# Antibody Fv substitutions against a Lysinibacillus phage portal protein

Target, the portal protein or possibly one domain of it: MRTLYKIDENGFMLYGEEIFLLEDELTPDDGIYVGKPLPTNELGHQLPFQKIKWDGTQWIEGETEEEKNEREAQQLLESLKPSPNEIANAELEIKIVTMLTELEVIQ

Starting Fv, with heavy (H:) and light (L:) chains each numbered sequentially: VH: QVQLVQSGAEVKKPGESVKVSCKASGYTFTDYNIHWVRQAPGQGLEWMGWINPKNGKTQYNEKFKGRVTITADKSTSTAYMELSSLRSEDTAVYYCARNELFTWYWGQGTTVTVSS VL: DIQMTQSPSSLSASVGDRVTITCKASQNIDRFLAWYQQKPGKAPKLLISSAKRLQSGVPSRFSGSGSGTDFTLTISSLQPEDFATYFCQQTFNYPLTFGQGTKVEIK

Computed backbone of the complex, before any changes:
């Protein structure tokens, strides 16, 4: 029994389109398939890829340097945004100060 | 356009080492692996190994028993293949090549002659 | 290691002839086979990848067929520029291995 992974015309693996063939079954003609296992670490876990790509001889990281730089820049921007809890706490503090200020003005 | 330009011909004596360079242009050097292949006079091609320039990972043909070392310099977009303890049967044309899903780009070849 | 056995080792042919070169792998390599053309003093030129995918700029008189262990390169009508050495390469497992080559000579 062997697992074949379907790839697009640029070599990127298409998730969820794996097929399983017996050793004597022919690879289908309805797409481009690769019957090579995804690489794993020594514990059997899949190696972390951003984009799994077949280069013609092996599975490689298909994320380009430009894409990596853009992704890392976006991650940095997200880490600088306040958390939902921080926003909620600030809004609560504003409401408390506003109510105290209104009570003083009404008096 | 993709281009791989190799260093010039070398003449060596048995027991010496040779280091062949392969300068890449026309693409992002770290996005593709570089392979090294040799061809002895009148013989077929023989795969020597590959390097991933992004992380320096390599795999070698065990036939060379640790005599081959492949490296890459990101700053110059250049890959190197060094073959040590040269023998007369290492006389060959050495090629670097970059593979892509359905195609391969080859350098022009570097002739290494090992003679006493 | 996967051995690639080409036949014939050489052949003589005239312009216009149909030429057939075969390559046999020592084990099932699916469609992970490439065909190259090489002229004296030149780097190999890739003609066909994945057993039957014709490379850009390669004349349509070249075709490839087969899967598994038996593969064929066909030149439908030999031209003067086709006198060269042809060889196959398997890209299924490392070490990558090549056939011994087939020299196509003018008759």
């Amino acid at each position: 029994m062997r697992t074949l992974y379907k790839i697009d015309e640029n070599g990127f693996m298409l998730y969820g389109e794996e097929i399983f063939l017996l050793e004597d079954e022919l690879t289908p003609d309805d797409g481009i398939y690769v019957g090579k296992p995804l690489p794993t670490n020594e514990l059997g876990h899949q190696l972390p890829f951003q984009k799994i790509k077949w280069d013609g001889t092996q599975w490689i990281e298909g994320e380009t340097e430009e894409e990596k730089n853009e992704r890392e820049a976006q991650q940095l921007l997200e880490s600088l945004k306040p958390s939902p809890n921080e926003i909620a706490n600030a809004e609560l503090e504003i409401k408390i100060v506003t109510m105290l200020t209104e009570l003083e003005v009404i008096q | 356009q993709v281009q791989l330009v190799q260093s010039g011909a070398e003449v060596k004596k048995p027991g010496e080492s040779v280091k062949v360079s392969c300068k890449a242009s026309g693409y992002t050097f770290t996005d593709y692996n570089i392979h090294w292949v040799r061809q002895a006079p009148g013989q077929g091609l023989e795969w020597m190994g590959w390097i991933n320039p992004k992380n320096g990972k390599t795999q070698y043909n065990e036939k060379f028993k640790g005599r081959v070392t492949i490296t890459a310099d990101k700053s110059t977009s250049t890959a190197y293949m060094e073959l040590s303890s040269l023998r007369s049967e290492d006389t060959a044309v050495y090629y670097c090549a970059r593979n892509e899903l359905f195609t391969w780009y080859w350098g022009q070849g570097t002739t290494v002659t090992v003679s006493s | 290691d996967i051995q690639m056995t080409q036949s014939p080792s050489s052949l003589s042919a005239s312009v216009g002839d149909r030429v057939t070169i075969t390559c046999k792998a020592s084990q099932n390599i699916d469609r992970f086979l490439a065909w190259y053309q090489q002229k004296p003093g030149k780097a190999p030129k890739l003609l066909i990848s994945s057993a039957k995918r014709l490379q850009s700029g390669v004349p349509s008189r070249f075709s490839g067929s087969g899967s598994g262990t038996d593969f064929t390169l066909t030149i439908s009508s030999l031209q003067p520029e086709d006198f060269a050495t042809y060889f196959c390469q398997q890209t299924f497992n490392y070490p990558l291995t090549f056939g011994q080559g087939t020299k196509v000579e003018i008759k």

All structures and binding outcomes here are predictions, with no affinity measurements behind them.

## H:Asp31Gln/L:Arg53Leu

This variant is predicted to bind far more weakly than the starting design. In CDR-H1, H:Asp31 lies against target Thr64 and hydrogen-bonds to the Glu65 backbone, while L:Arg53 in CDR-L2 has no consistent contact. Disturbing the aspartate is a plausible cause, but the variant cannot be placed reliably and neither substitution is tested alone.

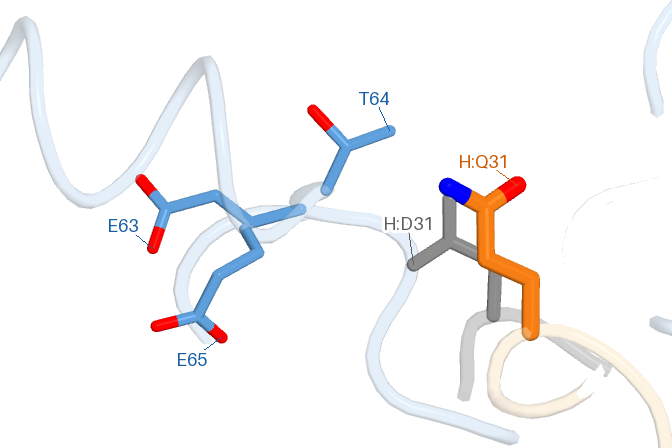
H:Asp31Gln near target Glu63, Thr64 and Glu65, with the old side chain gray, the new one orange and target residues blue. Only one of the repeated predictions is pictured each time, with dashes for its possible hydrogen bonds; a bond that most other predictions lack is treated as absent in the text.

## H:Tyr32Leu/L:Lys52His

The modelled interface deteriorates sharply. H:Tyr32 only grazes target Lys53, and L:Lys52 in CDR-L2 has no lasting contact, yet replacing both leaves no dependable binding arrangement. The contacts do not explain this.

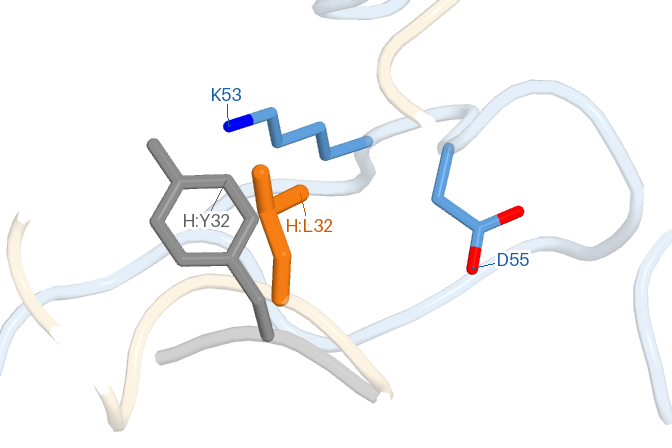
H:Tyr32Leu beside target Lys53 and Asp55.

## L:Arg31Leu

The score is essentially unchanged, and the starting design remains the current lead. The CDR-L1 arginine hydrogen-bonds to the backbone of target Thr27, whereas leucine makes no persistent contact. That bond appears dispensable.

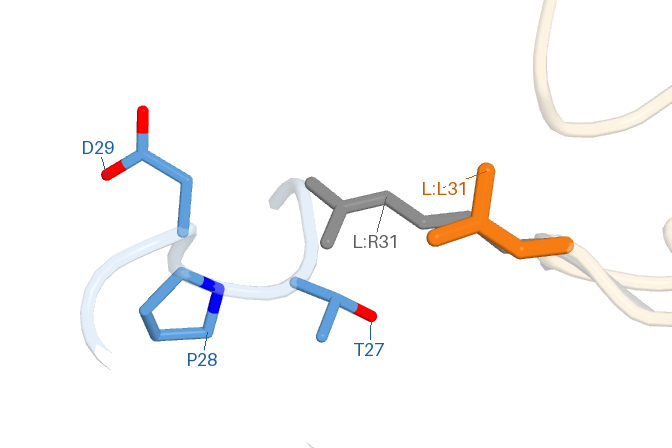
L:Arg31Leu near target Thr27, Pro28 and Asp29.

## H:Thr30Val/H:Trp104Tyr/L:Arg31Phe

This combination is far inferior by the score. In the current lead, H:Thr30 brushes target Glu65, H:Trp104 in CDR-H3 rests on Thr57, and L:Arg31 bonds to Thr27. The variant has no reliable placement. Since leucine is tolerated at L:31, losing the arginine's bond is an unlikely explanation, leaving phenylalanine's bulk and the heavy-chain changes as suspects.

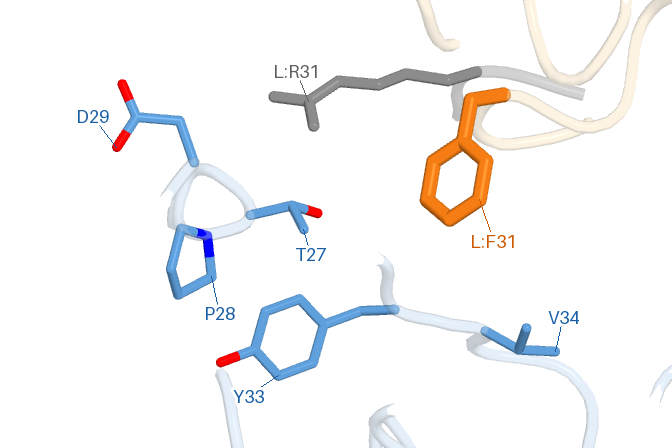
L:Arg31Phe with target Thr27, Pro28, Asp29, Tyr33 and Val34.

## L:Phe32Met

The modelled interface improves, making this the current lead. Both side chains at this CDR-L1 position pack against target Trp54, so the partner is unchanged. Methionine is also hydrophobic but more flexible, and may fit the indole ring more comfortably than a rigid phenyl group does.

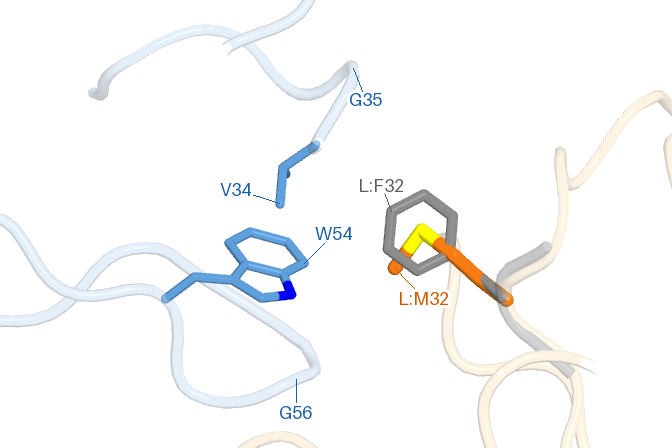
L:Phe32Met among target Val34, Gly35, Trp54 and Gly56.

## H:Asn33Asp/L:Met32Phe/L:Tyr94Pro

Predicted binding is much weaker than for the current lead, and no convincing complex emerges. H:Asn33 sits lightly against target Asp55, Gln58 and Ile60, so aspartate there could repel Asp55. Proline cannot reproduce the hydrogen bonds from L:Tyr94 in CDR-L3 to Thr57 and Gln58. Restoring L:Phe32 undoes the previous gain against Trp54, but probably cannot explain the whole drop, since the starting design accommodates it.

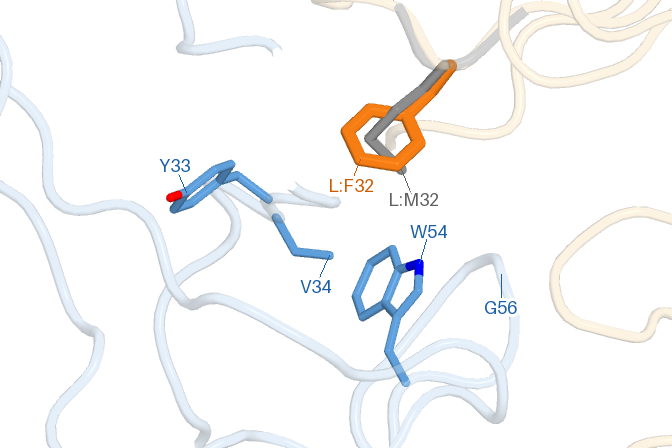
L:Met32Phe near target Tyr33, Val34, Trp54 and Gly56.

## H:Tyr32Arg/H:Leu101Phe/L:Tyr94Leu

The variant is inferior by the score. In CDR-H3, H:Phe101 keeps leucine's backbone hydrogen bond to target Asp55 and extends its packing from Asn10 and Gly11 to Ile7, Glu9 and Trp54. However, H:Arg32 brings positive charge close to Lys53, and L:Leu94 loses the bonds to Thr57 and Gln58. Those costs may outweigh the extra packing, though the phenylalanine's own effect is unknown.

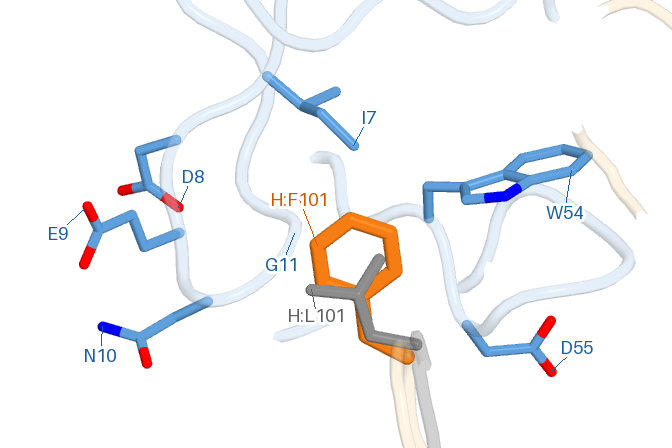
H:Leu101Phe with target Ile7, Asp8, Glu9, Asn10, Gly11, Trp54 and Asp55.

## H:Lys54Arg/L:Asp30Glu

This pair is predicted to bind more tightly and becomes the current lead. In CDR-H2, H:Arg54 retains lysine's hydrogen bond to the target Glu63 backbone and adds a salt bridge with Glu65; its broad guanidinium group suits several acceptors at once. In CDR-L1, the longer L:Glu30 trades aspartate's Arg2 salt bridge and Thr27 hydrogen bond for packing and a backbone bond at Gly35. Either substitution could supply the gain.

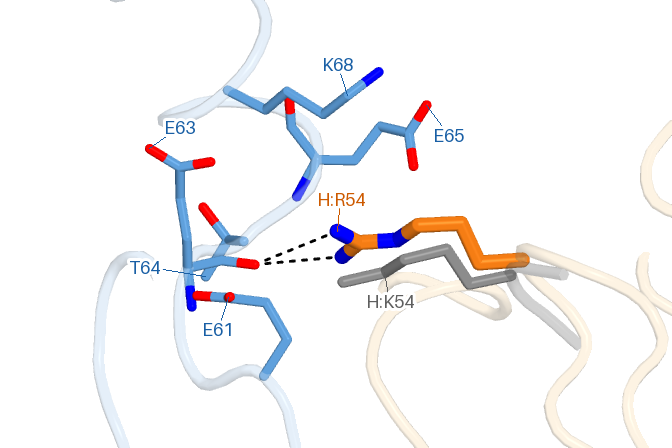
H:Lys54Arg near target Glu61, Glu63, Thr64, Glu65 and Lys68.

## L:Thr91Gln/L:Tyr94Gln

The modelled interface holds about level, so the current lead stays. In CDR-L3, L:Gln91 still packs against target Thr57 but loses threonine's bond to the Gly56 backbone. L:Gln94 merely skims Gln58, giving up both tyrosine hydrogen bonds. Elsewhere, H:Phe102 gains Glu9 and L:Arg31 bonds to the Pro28 backbone, while H:Leu101 leaves Asn10 and H:Trp104 leaves Thr57. These shifts may balance out, and the tyrosine's bonds seem replaceable here.

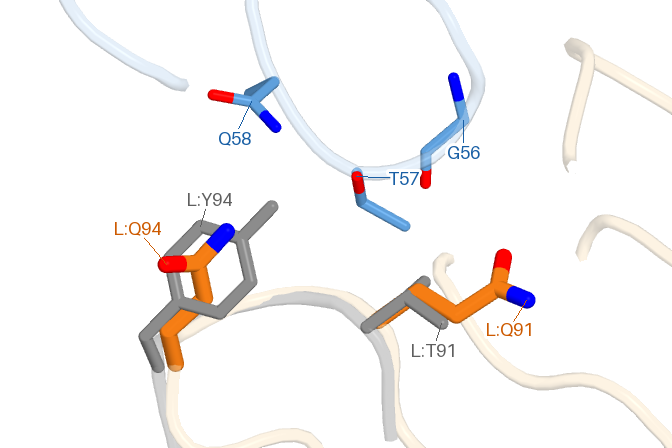
L:Thr91Gln/L:Tyr94Gln beside target Gly56, Thr57 and Gln58.

## L:Glu30Lys

This single substitution is predicted to weaken binding greatly. The glutamate packs and hydrogen-bonds at target Gly35, but with lysine the Fv finds no trustworthy placement. Repulsion from nearby Arg2 is a reasonable inference, given that both acidic residues work here.

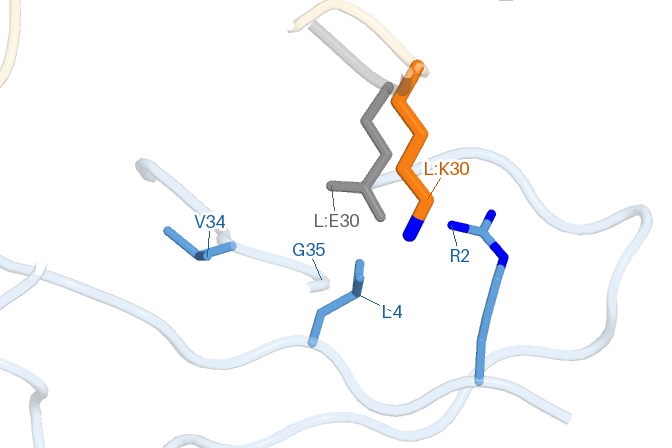
L:Glu30Lys near target Arg2, Leu4, Val34 and Gly35.

## H:Tyr32Arg/H:Arg54Pro

The modelled interface deteriorates. H:Arg32 again faces the like charge of target Lys53. H:Pro54 has neither the charge nor the donors to maintain the Glu65 salt bridge and Glu63 backbone bond, and H:Asp31 also loses its bond to Glu65. Both substitutions probably contribute.

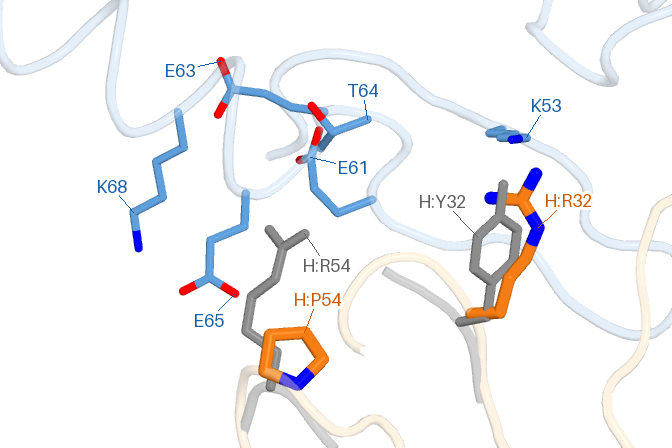
H:Arg54Pro/H:Tyr32Arg with target Lys53, Glu61, Glu63, Thr64, Glu65 and Lys68.

## H:His35Ser

The result is far inferior by the score. The CDR-H1 histidine has only marginal contact with target Thr57, and serine has no regular contact. Yet H:Asn99 loses its bond to the Asp55 backbone, H:Leu101 loses Asn10, and L:Glu30 loses its Gly35 bond. New packing on Glu65, Glu9 and Ile32 does not compensate. The histidine may support the surrounding loops in a way that little serine cannot.

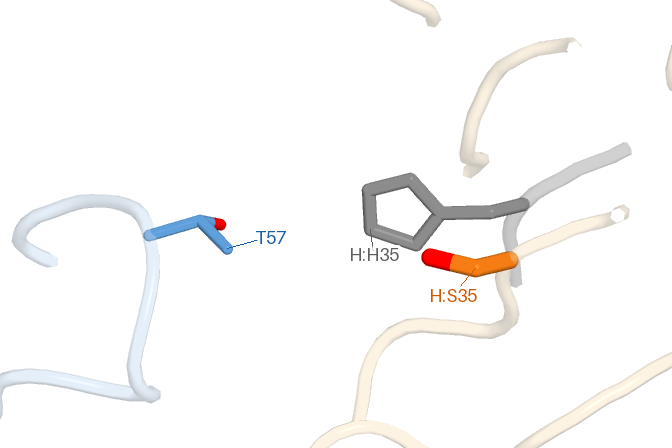
H:His35Ser next to target Thr57.

## L:Arg31Asn/L:Tyr94Trp/L:Leu96Pro

Much weaker binding is predicted. L:Asn31 gives up arginine's bond to target Thr27 and salt bridge with Asp29. L:Trp94 leaves Thr57 and Gln58 for a faint touch on Lys36, and L:Pro96 drops leucine's packing on Thr57. Despite some new packing elsewhere, L:Phe92 also loses its packing on Lys36 and L:Glu30 its Gly35 bond. As positions L:31 and L:94 tolerate some changes, CDR-L3 distortion by proline or bulky tryptophan is plausible but unproven.

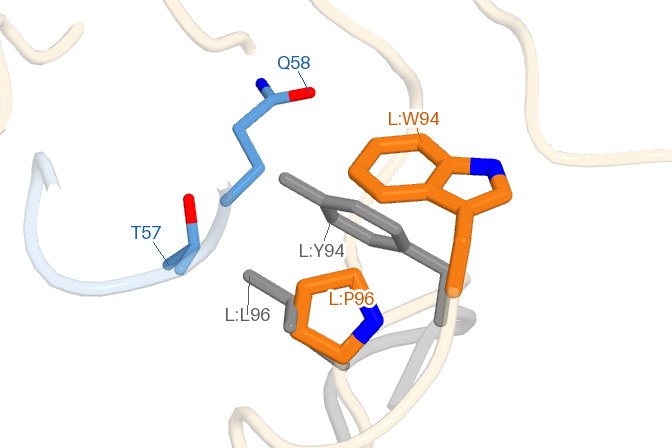
L:Tyr94Trp/L:Leu96Pro near target Thr57 and Gln58.

## H:Tyr32His/H:Phe102Lys/L:Leu96Ile

This variant is superior by the score and becomes the current lead. In CDR-H3, H:Lys102 exchanges phenylalanine's packing on target Ile32 for packing and a salt bridge with Glu9. H:His32 makes no sustained contact, L:Ile96 touches Thr57 more lightly than leucine, and H:Trp104 loses its Thr57 packing. The new charge pair is the most visible explanation, although no variant isolates it.

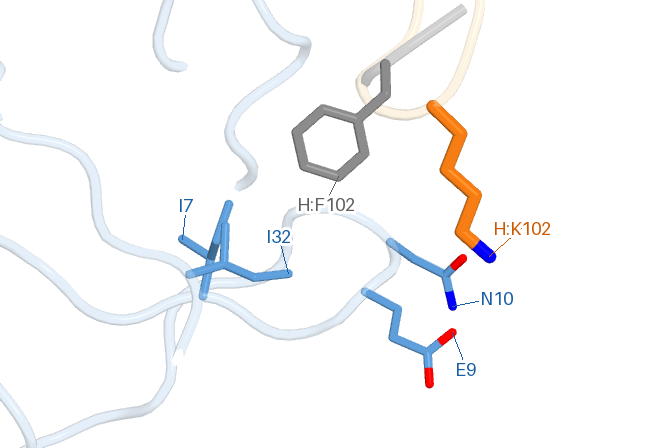
H:Phe102Lys with target Ile7, Glu9, Asn10 and Ile32.

## H:Thr28Ile/H:Asn99Ser

The modelled interface deteriorates severely. Either residue at H:28 only brushes target Glu65. In CDR-H3, the shorter H:Ser99 still hydrogen-bonds to the Asp55 side chain but misses asparagine's second bond to its backbone. L:Met32 also loses Val34, while L:Arg53 and L:Ile96 gain packing on Ile32 and Thr57. Losing the double hold on Asp55 is the likelier cause, without excluding the isoleucine.

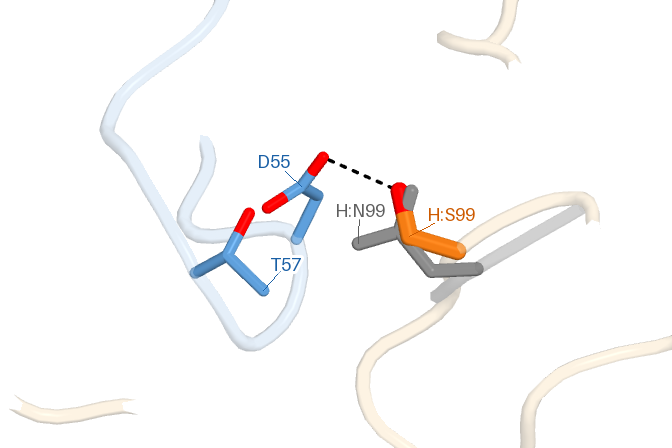
H:Asn99Ser beside target Asp55 and Thr57.

## The final design

The best design overall carries H:Tyr32His/H:Lys54Arg/H:Phe102Lys/L:Asp30Glu/L:Phe32Met/L:Leu96Ile. It is far superior to the start by the score, with a confidently modelled interface.

Final Fv: VH: QVQLVQSGAEVKKPGESVKVSCKASGYTFTDHNIHWVRQAPGQGLEWMGWINPRNGKTQYNEKFKGRVTITADKSTSTAYMELSSLRSEDTAVYYCARNELKTWYWGQGTTVTVSS VL: DIQMTQSPSSLSASVGDRVTITCKASQNIERMLAWYQQKPGKAPKLLISSAKRLQSGVPSRFSGSGSGTDFTLTISSLQPEDFATYFCQQTFNYPITFGQGTKVEIK

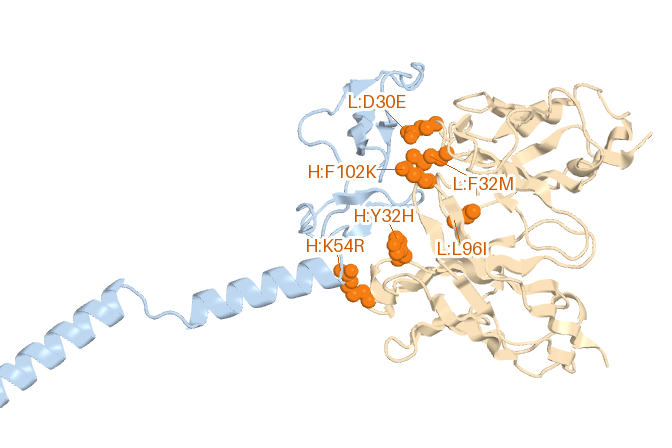
The whole final complex, with the target pale blue, the binder pale orange and side chains that differ from the start as orange spheres.

## What the predictions favor

At the center, the predictions favor gripping target Asp55 with H:Asn99 and the H:Leu101 backbone, keeping H:His35 nearby, and placing flexible, hydrophobic L:Met32 against Val34 and Trp54. H:Trp50, L:Thr91 and L:Tyr94 cover the Gly56–Gln58 stretch, while L:Phe92 and L:Asn93 hold Lys36.

Around this center, they favor complementary charges: H:Arg54 toward Glu65, H:Lys102 toward Glu9, and an acid at L:30, where the final glutamate reaches both Arg2 and Gly35. H:Asp31 is worth retaining for Thr64 and the Glu65 backbone, despite its like charge. L:Arg31 pairs with Asp29 but appears more negotiable.

The clearest things to avoid are lysine at L:30 and serine at H:35, each costly alone. Combined substitutions also argue, less conclusively, against arginine at H:32 beside target Lys53, shortening H:Asn99, and proline at H:54, L:94 or L:96.